Researcher: The target is an anti-sigma factor antagonist from Clostridiaceae, or one domain of it: MIIETYIQEHIKIVKISGEVNFENYREFGEGLMRSIKGSHNILLDLEGLTYLNSMGLSCIVKAYAFVKKDKRDFKLCALKEPIKKLFTITKLDKMIALYETLEDARSAYKK

The starting binder is a nanobody: EVQLVESGGGLVQAGGSLRLSCVASGITIKNRIMAWYRQPPGNERDWVATIVDEFTFYADSVKGRFTVSRDNAKNTLYLQMNSLEPEDTATYYCWDNEDEIWGQGTLVTVSS

Predicted complex (target, then binder):
Amino acid sequence: MIIETYIQEHIKIVKISGEVNFENYREFGEGLMRSIKGSHNILLDLEGLTYLNSMGLSCIVKAYAFVKKDKRDFKLCALKEPIKKLFTITKLDKMIALYETLEDARSAYKK
Amino acid sequence: EVQLVESGGGLVQAGGSLRLSCVASGITIKNRIMAWYRQPPGNERDWVATIVDEFTFYADSVKGRFTVSRDNAKNTLYLQMNSLEPEDTATYYCWDNEDEIWGQGTLVTVSS
Repeated sequence: MIIETYIQEHIKIVKISGEVNFENYREFGEGLMRSIKGSHNILLDLEGLTYLNSMGLSCIVKAYAFVKKDKRDFKLCALKEPIKKLFTITKLDKMIALYETLEDARSAYKK
Repeated sequence: EVQLVESGGGLVQAGGSLRLSCVASGITIKNRIMAWYRQPPGNERDWVATIVDEFTFYADSVKGRFTVSRDNAKNTLYLQMNSLEPEDTATYYCWDNEDEIWGQGTLVTVSS
């Protein structure tokens, strides 16, 4: 799996591609925690994320909790249906803002 | 075989407290995403609380009154319910995300 970051309109976009599984979830968690450092509001772009297990989901929740404790916003976008189902089944979609597209999430930040 | 067994339900007066337990076997609950749900009589199953590692999340209707926790040494998930209201009357279910396993449920009845 690959994590790429860039800043656009004062938002740090963290793009995640590939699979997060039992063999790489620690590397994913460490990389994600590094990527959310700083002062920017965070937008995770999950368009390229094809698989996520419960350990990977926990890594995302840890990142969310860190950013929220730091008084910053944390949003997700472009989840594929199997991954979106992980959030809806756990009801994490009621706590973490999910958007259909990158543009929808960016528009929510401009309020 | 993976099993979740809830216990600790019963009859309690409004304003009272109750602690539910969910004992797991066949899995280790440490680091798992687990949740409590409840089904009021004649209604659909509603989400109550989720625990992810050390982080906890609650439905608005129970926030500030209920606390989810786990004891990894006992392989047990807890739900501490305080300031109970008649609207909290339901069968409470423990749920494990990874195996998508439900417990059998434990009935909580809150009388006015």

What is the site like?

Modeller: It is mostly helical, spanning target residues Ser54 to Ala65 and Leu86 to Met95, with Lys91 in a loop. Numbering is sequential along each chain, not an antibody scheme. All structures and outcomes here are computed, not measured. The starting nanobody has no reliable pose and is our first template, meaning the best design so far.

Researcher: If we swap in Ile33Phe/Asn97Lys, does the binder hold on any differently?

Modeller: It is predicted to hold less well. This puts an aromatic ring in CDR1 and a positive charge in CDR3, but with neither design docking convincingly, contacts cannot explain the drop.

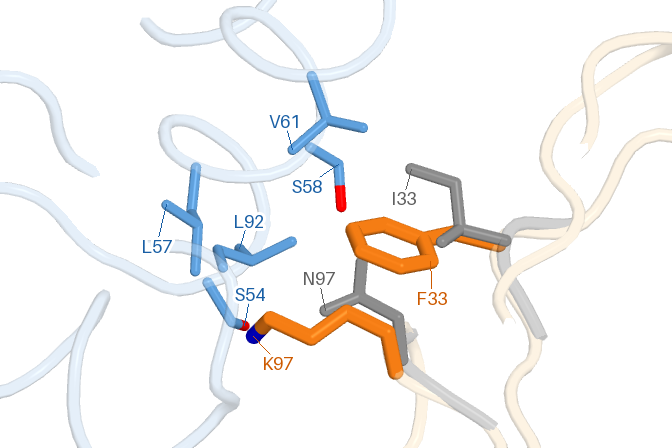
Ile33Phe/Asn97Lys near target Ser54, Leu57 and Val61, the old binder overlaid on the new pose, with old side chains gray, new ones orange and target residues blue. Here and below, any dashes link polar atoms that lie close in one sampled model; some don't hold up in repeat predictions, and the text doesn't count them.

Researcher: How would Val52Phe/Phe55Met, in CDR2, change engagement?

Modeller: It weakens predicted engagement. There is still no dependable pose to interpret, so the template stays.

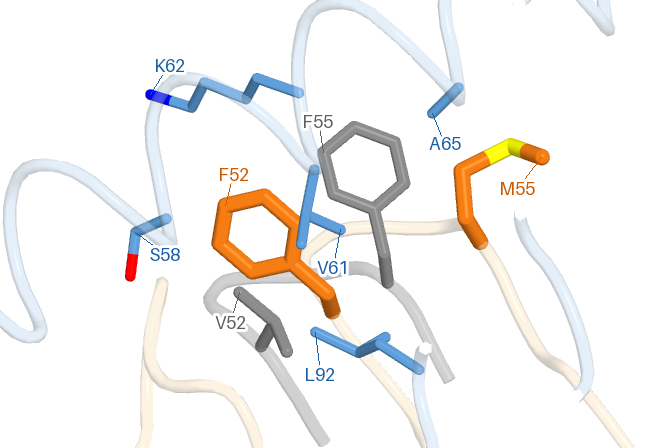
Val52Phe/Phe55Met with target Ser58, Val61, Lys62 and Ala65.

Researcher: Does Asn31His make the binder stick better?

Modeller: Yes, predicted binding improves. A pose emerges, with this CDR1 histidine against target Met55, whose greasy side chain may suit a ring better than a small amide. This becomes the template.

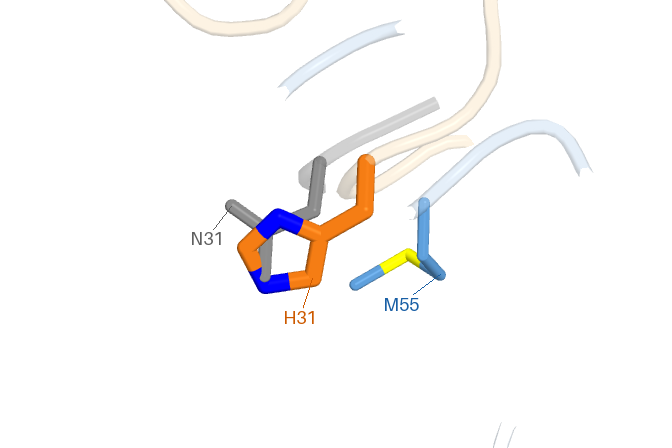
Asn31His with target Met55.

Researcher: Describe how Phe57Tyr/Asn97Phe binds compared with the template.

Modeller: Far more tightly, in the prediction. In CDR2, Phe57 lay against target Val61, Tyr64, Leu92 and Met95. Tyr57 keeps the last two, adds Thr90 and Lys91, and hydrogen-bonds to the Thr90 backbone. Binder Asn97 reached only Thr90, whereas Phe97 also covers target Ser54, Leu86 and Ile89. The new bond and the buried nonpolar surface could both help. Both substitutions carry forward.

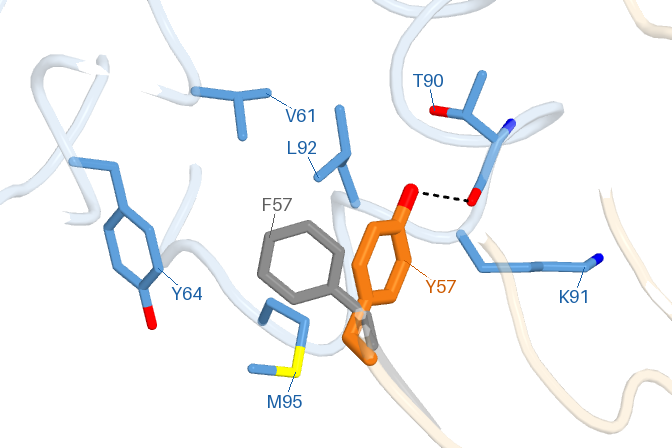
Phe57Tyr with target Val61, Tyr64, Thr90, Lys91, Leu92 and Met95.

Researcher: Would Thr50Val make the binder better?

Modeller: Probably not; it looks far worse. Thr50, in CDR2, hydrogen-bonds to the backbone of target Thr90. Valine is similar in shape but has no hydroxyl, and the pose becomes unreliable, suggesting that this bond is an anchor.

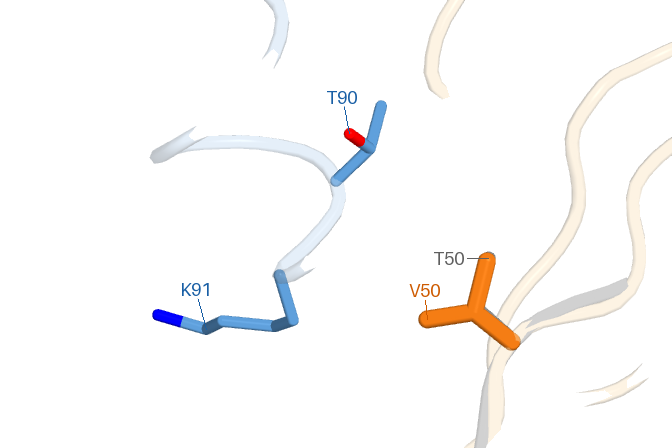
Thr50Val overlaid on the earlier pose, with target Thr90 and Lys91.

Researcher: With Val52Tyr/Phe97Met, would the binder hold more firmly?

Modeller: No, much less firmly in the model. The pose shifts: binder position 52 moves from target Ser58 and Val61 to Lys62 and Ala65, while position 97 leaves its patch for Ser58 and Val61. The binder loses Thr50's hydrogen bond and Asp53's salt bridge to target Lys62. Either the added bulk or the missing ring could be responsible.

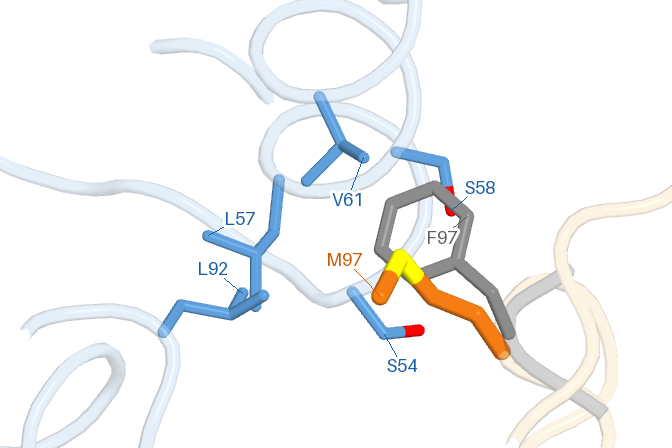
Phe97Met, the old binder overlaid on the new pose, with target Ser54, Leu57, Ser58 and Val61.

Researcher: Does swapping in Thr50Ser/Tyr57Trp alter the hold?

Modeller: Yes, the predicted hold loosens. Binder Ser50 only grazes target Thr90, without the hydrogen bond, so a hydroxyl alone may be insufficient. Binder Trp57 keeps its backbone bond to Thr90 but no longer packs against that residue.

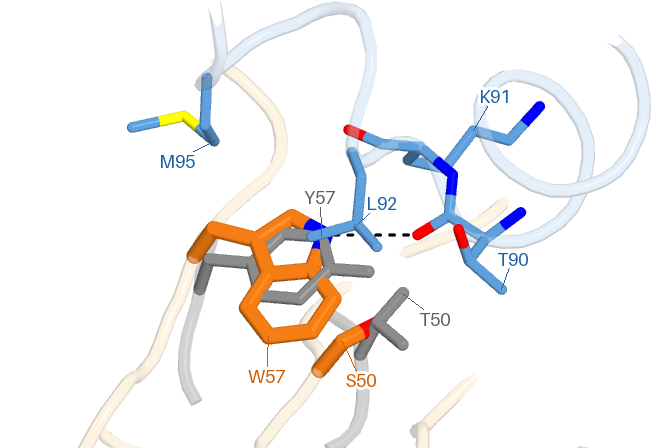
Thr50Ser/Tyr57Trp with target Thr90, Lys91, Leu92 and Met95.

Researcher: What does Phe55Tyr/Phe97His do to engagement?

Modeller: It is expected to weaken it. Binder Tyr55 keeps target Val61 and Ala65 but loses Tyr64, and the Lys62 salt bridge goes. The smaller, more polar His97 retains target Leu86 and Thr90 but gives up Ser54 and Ile89.

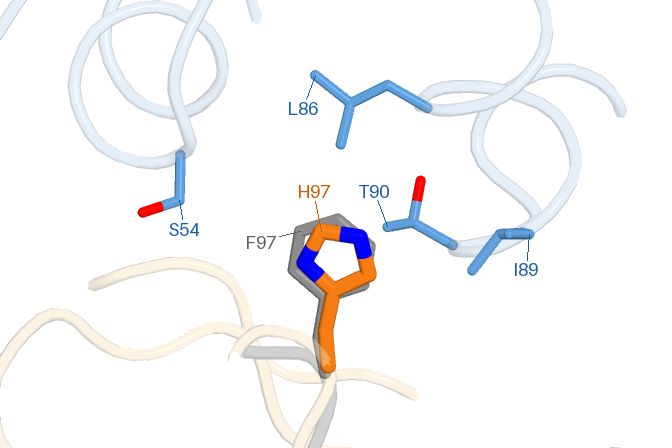
Phe97His with target Ser54, Leu86, Ile89 and Thr90.

Researcher: Does Tyr57Leu/Phe97Ile improve binding?

Modeller: No, predicted binding is much worse. The binder's Leu57 keeps only target Leu92 and Met95, with no hydrogen bond, and its Ile97 keeps only Ile89 and Thr90. These aliphatic side chains seem to lack the rings' reach, though this round cannot separate their effects.

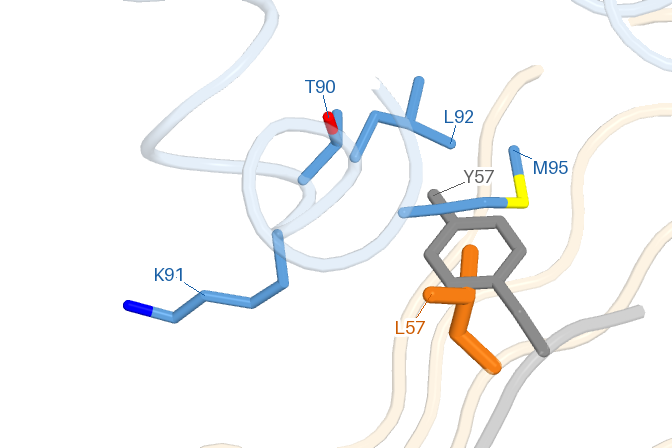
Tyr57Leu with target Thr90, Lys91, Leu92 and Met95.

Researcher: How does Phe55Tyr alone compare with the template?

Modeller: It is modelled to bind about equally, so the template stays. Target Tyr64 and the Lys62 salt bridge are again lost, so both look dispensable. That points to binder His97 as the problem in the earlier pair.

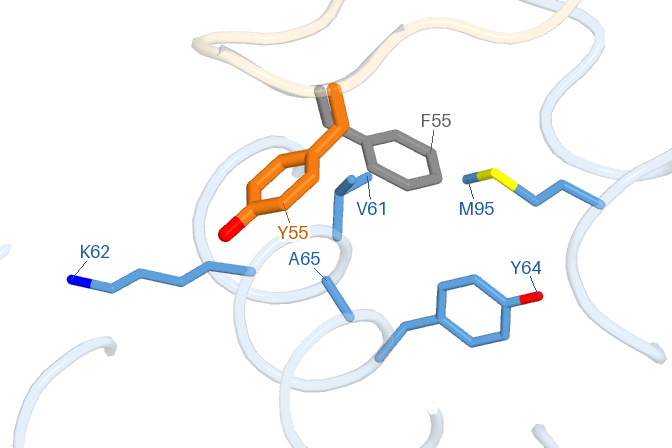
Phe55Tyr with target Val61, Lys62, Tyr64 and Ala65.

Researcher: Would Tyr57Trp alone be better?

Modeller: Probably not; it looks worse. Tryptophan keeps tyrosine's contacts and even adds a hydrogen bond to the backbone of target Lys91. But binder Val52 loses target Val61, and other CDR2 contacts rearrange, so the larger ring may unsettle its neighbours.

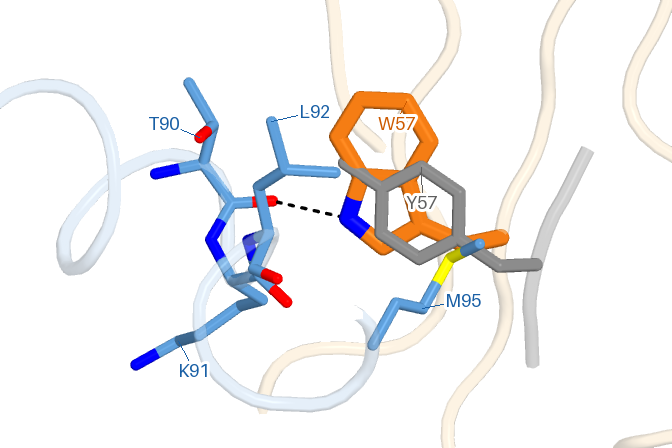
Tyr57Trp with target Thr90, Lys91, Leu92 and Met95.

Researcher: Would Tyr57Trp/Glu98Asp give a firmer hold?

Modeller: No, a far weaker one is predicted. Trp57 makes the same contacts as it does alone, so shortening the CDR3 acid seems to add a cost. Contacts don't explain it, since either acid only brushes target Ser54.

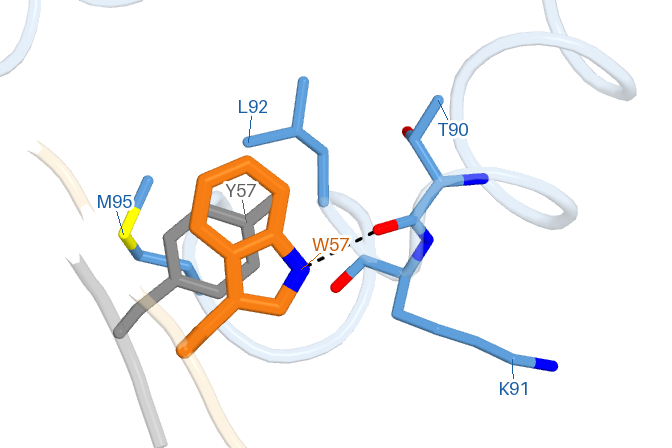
Tyr57Trp, from the Tyr57Trp/Glu98Asp variant, with target Thr90, Lys91, Leu92 and Met95.

Researcher: If we swap in Phe55Arg/Glu98Tyr, does the hold change?

Modeller: Yes, it falls sharply in the prediction, with no trustworthy pose. Arginine brings a charge to where binder Phe55 meets target Val61, Tyr64 and Ala65, close to the like-charged Lys62. That may be unfavourable, but binder Tyr98 could also contribute.

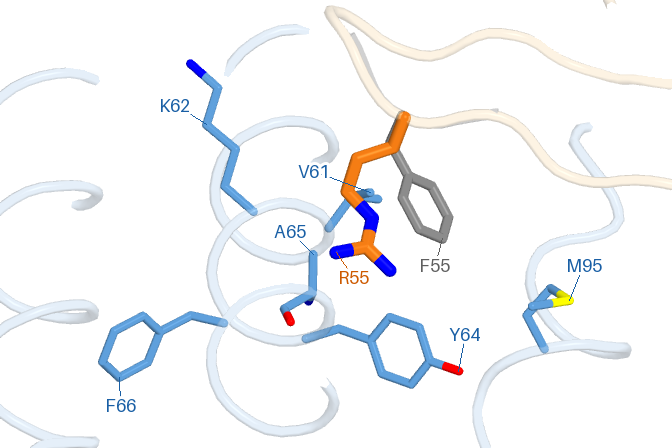
Phe55Arg overlaid on the earlier pose, with target Val61, Lys62, Tyr64 and Ala65.

Researcher: How would Ile33Ser/Phe97Trp affect engagement?

Modeller: It greatly weakens computed engagement, and the docking becomes uncertain. Serine removes the hydrophobic side chain that meets target Leu57, while tryptophan may be too large for the patch under binder Phe97. Either could account for it.

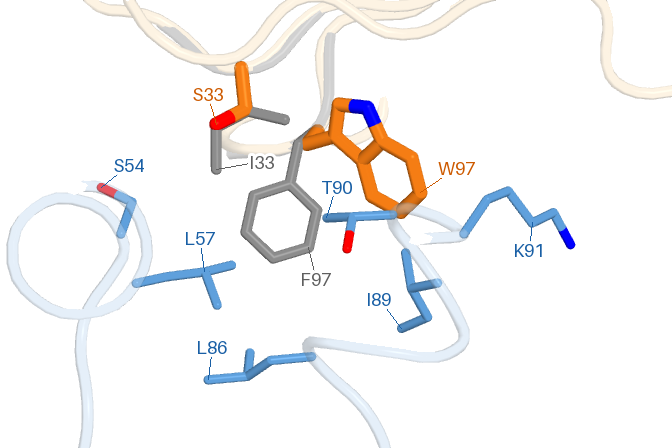
Ile33Ser/Phe97Trp overlaid on the earlier pose, with target Ser54, Leu57, Leu86, Ile89 and Thr90.

Researcher: Does Asp53Asn/Phe55Val help the binder stick?

Modeller: Yes, predicted binding improves. Binder position 53 trades its salt bridge with target Lys62 for a hydrogen bond to the Ser58 backbone. Binder Val55 keeps target Val61 and exchanges Tyr64 and Ala65 for Met95. A neutral amide and a compact hydrophobe may let CDR2 sit more snugly. The pair joins the template.

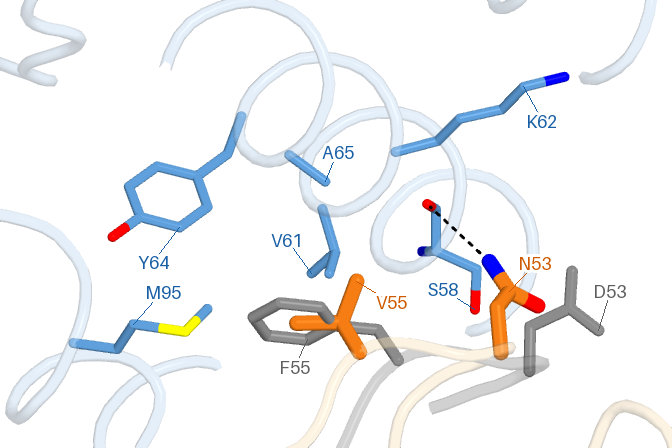
Asp53Asn/Phe55Val with target Ser58, Val61, Lys62, Tyr64, Ala65 and Met95.

Researcher: Describe how Asn53Pro/Val55Phe compares.

Modeller: It binds far more weakly in the model. Binder Pro53 cannot donate a hydrogen bond and scarcely reaches target Ser58, which binder Val52 also loses. Phe55 keeps valine's contacts and adds target Ala65. Since earlier templates accommodate that phenylalanine, proline is the likelier cause, though it is not tried alone.

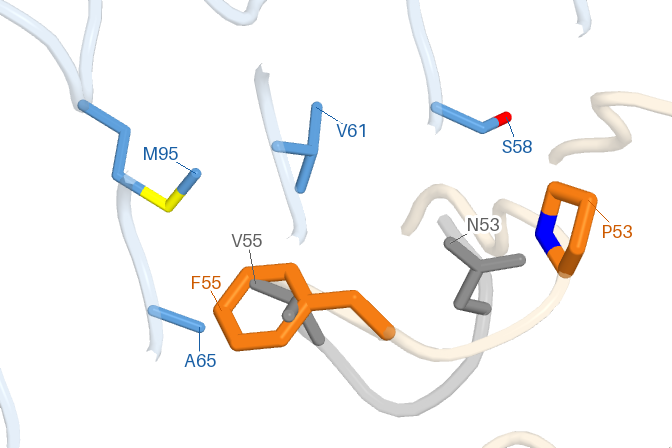
Asn53Pro/Val55Phe with target Ser58, Val61, Ala65 and Met95.

Researcher: Would Ile33Arg/Asn53Asp be an improvement?

Modeller: Probably not; it looks much worse, with no credible pose. Binder Ile33 rests on target Leu57 and Thr90, an awkward place for a long, charged side chain. Aspartate may also forfeit the bond to target Ser58, although earlier templates dock with it.

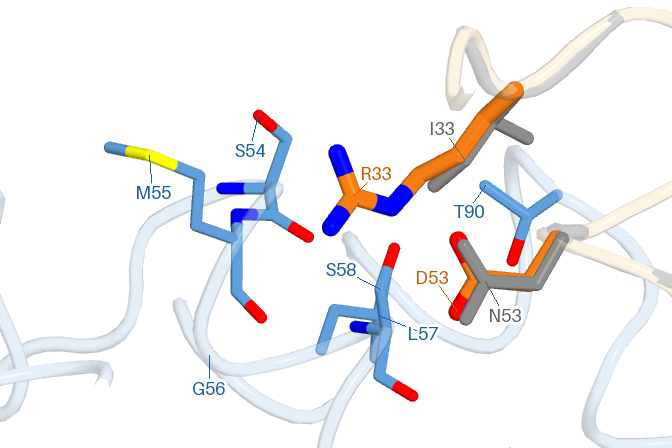
Ile33Arg/Asn53Asp overlaid on the earlier pose, with target Leu57, Ser58 and Thr90.

Researcher: With Ile33Val, would the grip be firmer?

Modeller: No, it is predicted to be less firm. One carbon shorter, valine still touches target Thr90 but misses Leu57. Binder Glu98 gains a hydrogen bond to target Ser54, which apparently doesn't compensate.

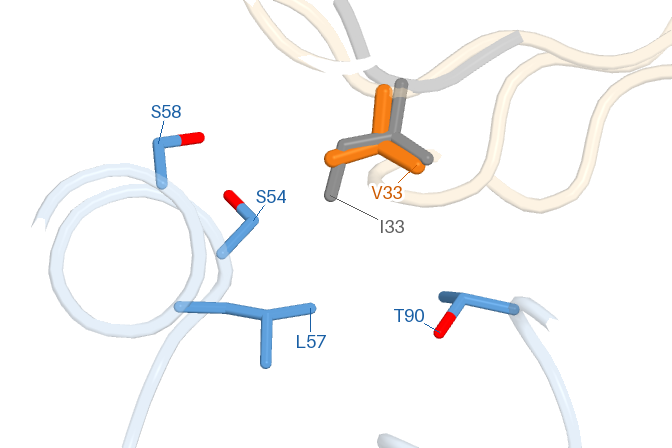
Ile33Val with target Ser54, Leu57, Ser58 and Thr90.

Researcher: Which design comes out best overall?

Modeller: The one carrying Asn31His/Asp53Asn/Phe55Val/Phe57Tyr/Asn97Phe, which has a confident modelled interface and far better predicted binding than the start: EVQLVESGGGLVQAGGSLRLSCVASGITIKHRIMAWYRQPPGNERDWVATIVNEVTYYADSVKGRFTVSRDNAKNTLYLQMNSLEPEDTATYYCWDFEDEIWGQGTLVTVSS

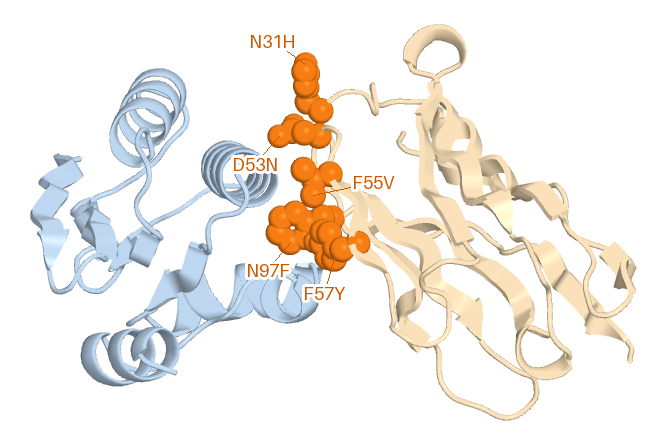
The final complex, with the target pale blue, the binder pale orange and side chains that differ from the start as orange spheres.

Researcher: What does this target want from a binder?

Modeller: The predictions favor backbone hydrogen bonds surrounded by well-fitted hydrophobic packing. Binder Thr50 and Tyr57 both bond to the backbone of target Thr90, and Asn53 to that of Ser58. Tyr57 also covers target Lys91, Leu92 and Met95, while Phe97 covers Ser54, Ile89 and Thr90.

Around these, the binder does best with isoleucine at 33, long enough to reach target Leu57, and compact valines at 52 and 55 against target Val61. Binder Trp47 meets target Lys91 and Lys94, and Trp95 meets Ile89, but neither is varied. His31 helps early, yet makes no evident contact in the final complex.

The predictions argue against losing threonine at binder position 50, shortening 33, or enlarging 57 to tryptophan. Less certainly, because the evidence comes from pairs, they disfavor replacing Phe97 or Glu98, arginine at 33 or 55, bulk at 52, and proline at 53. A salt bridge to target Lys62 appears unnecessary.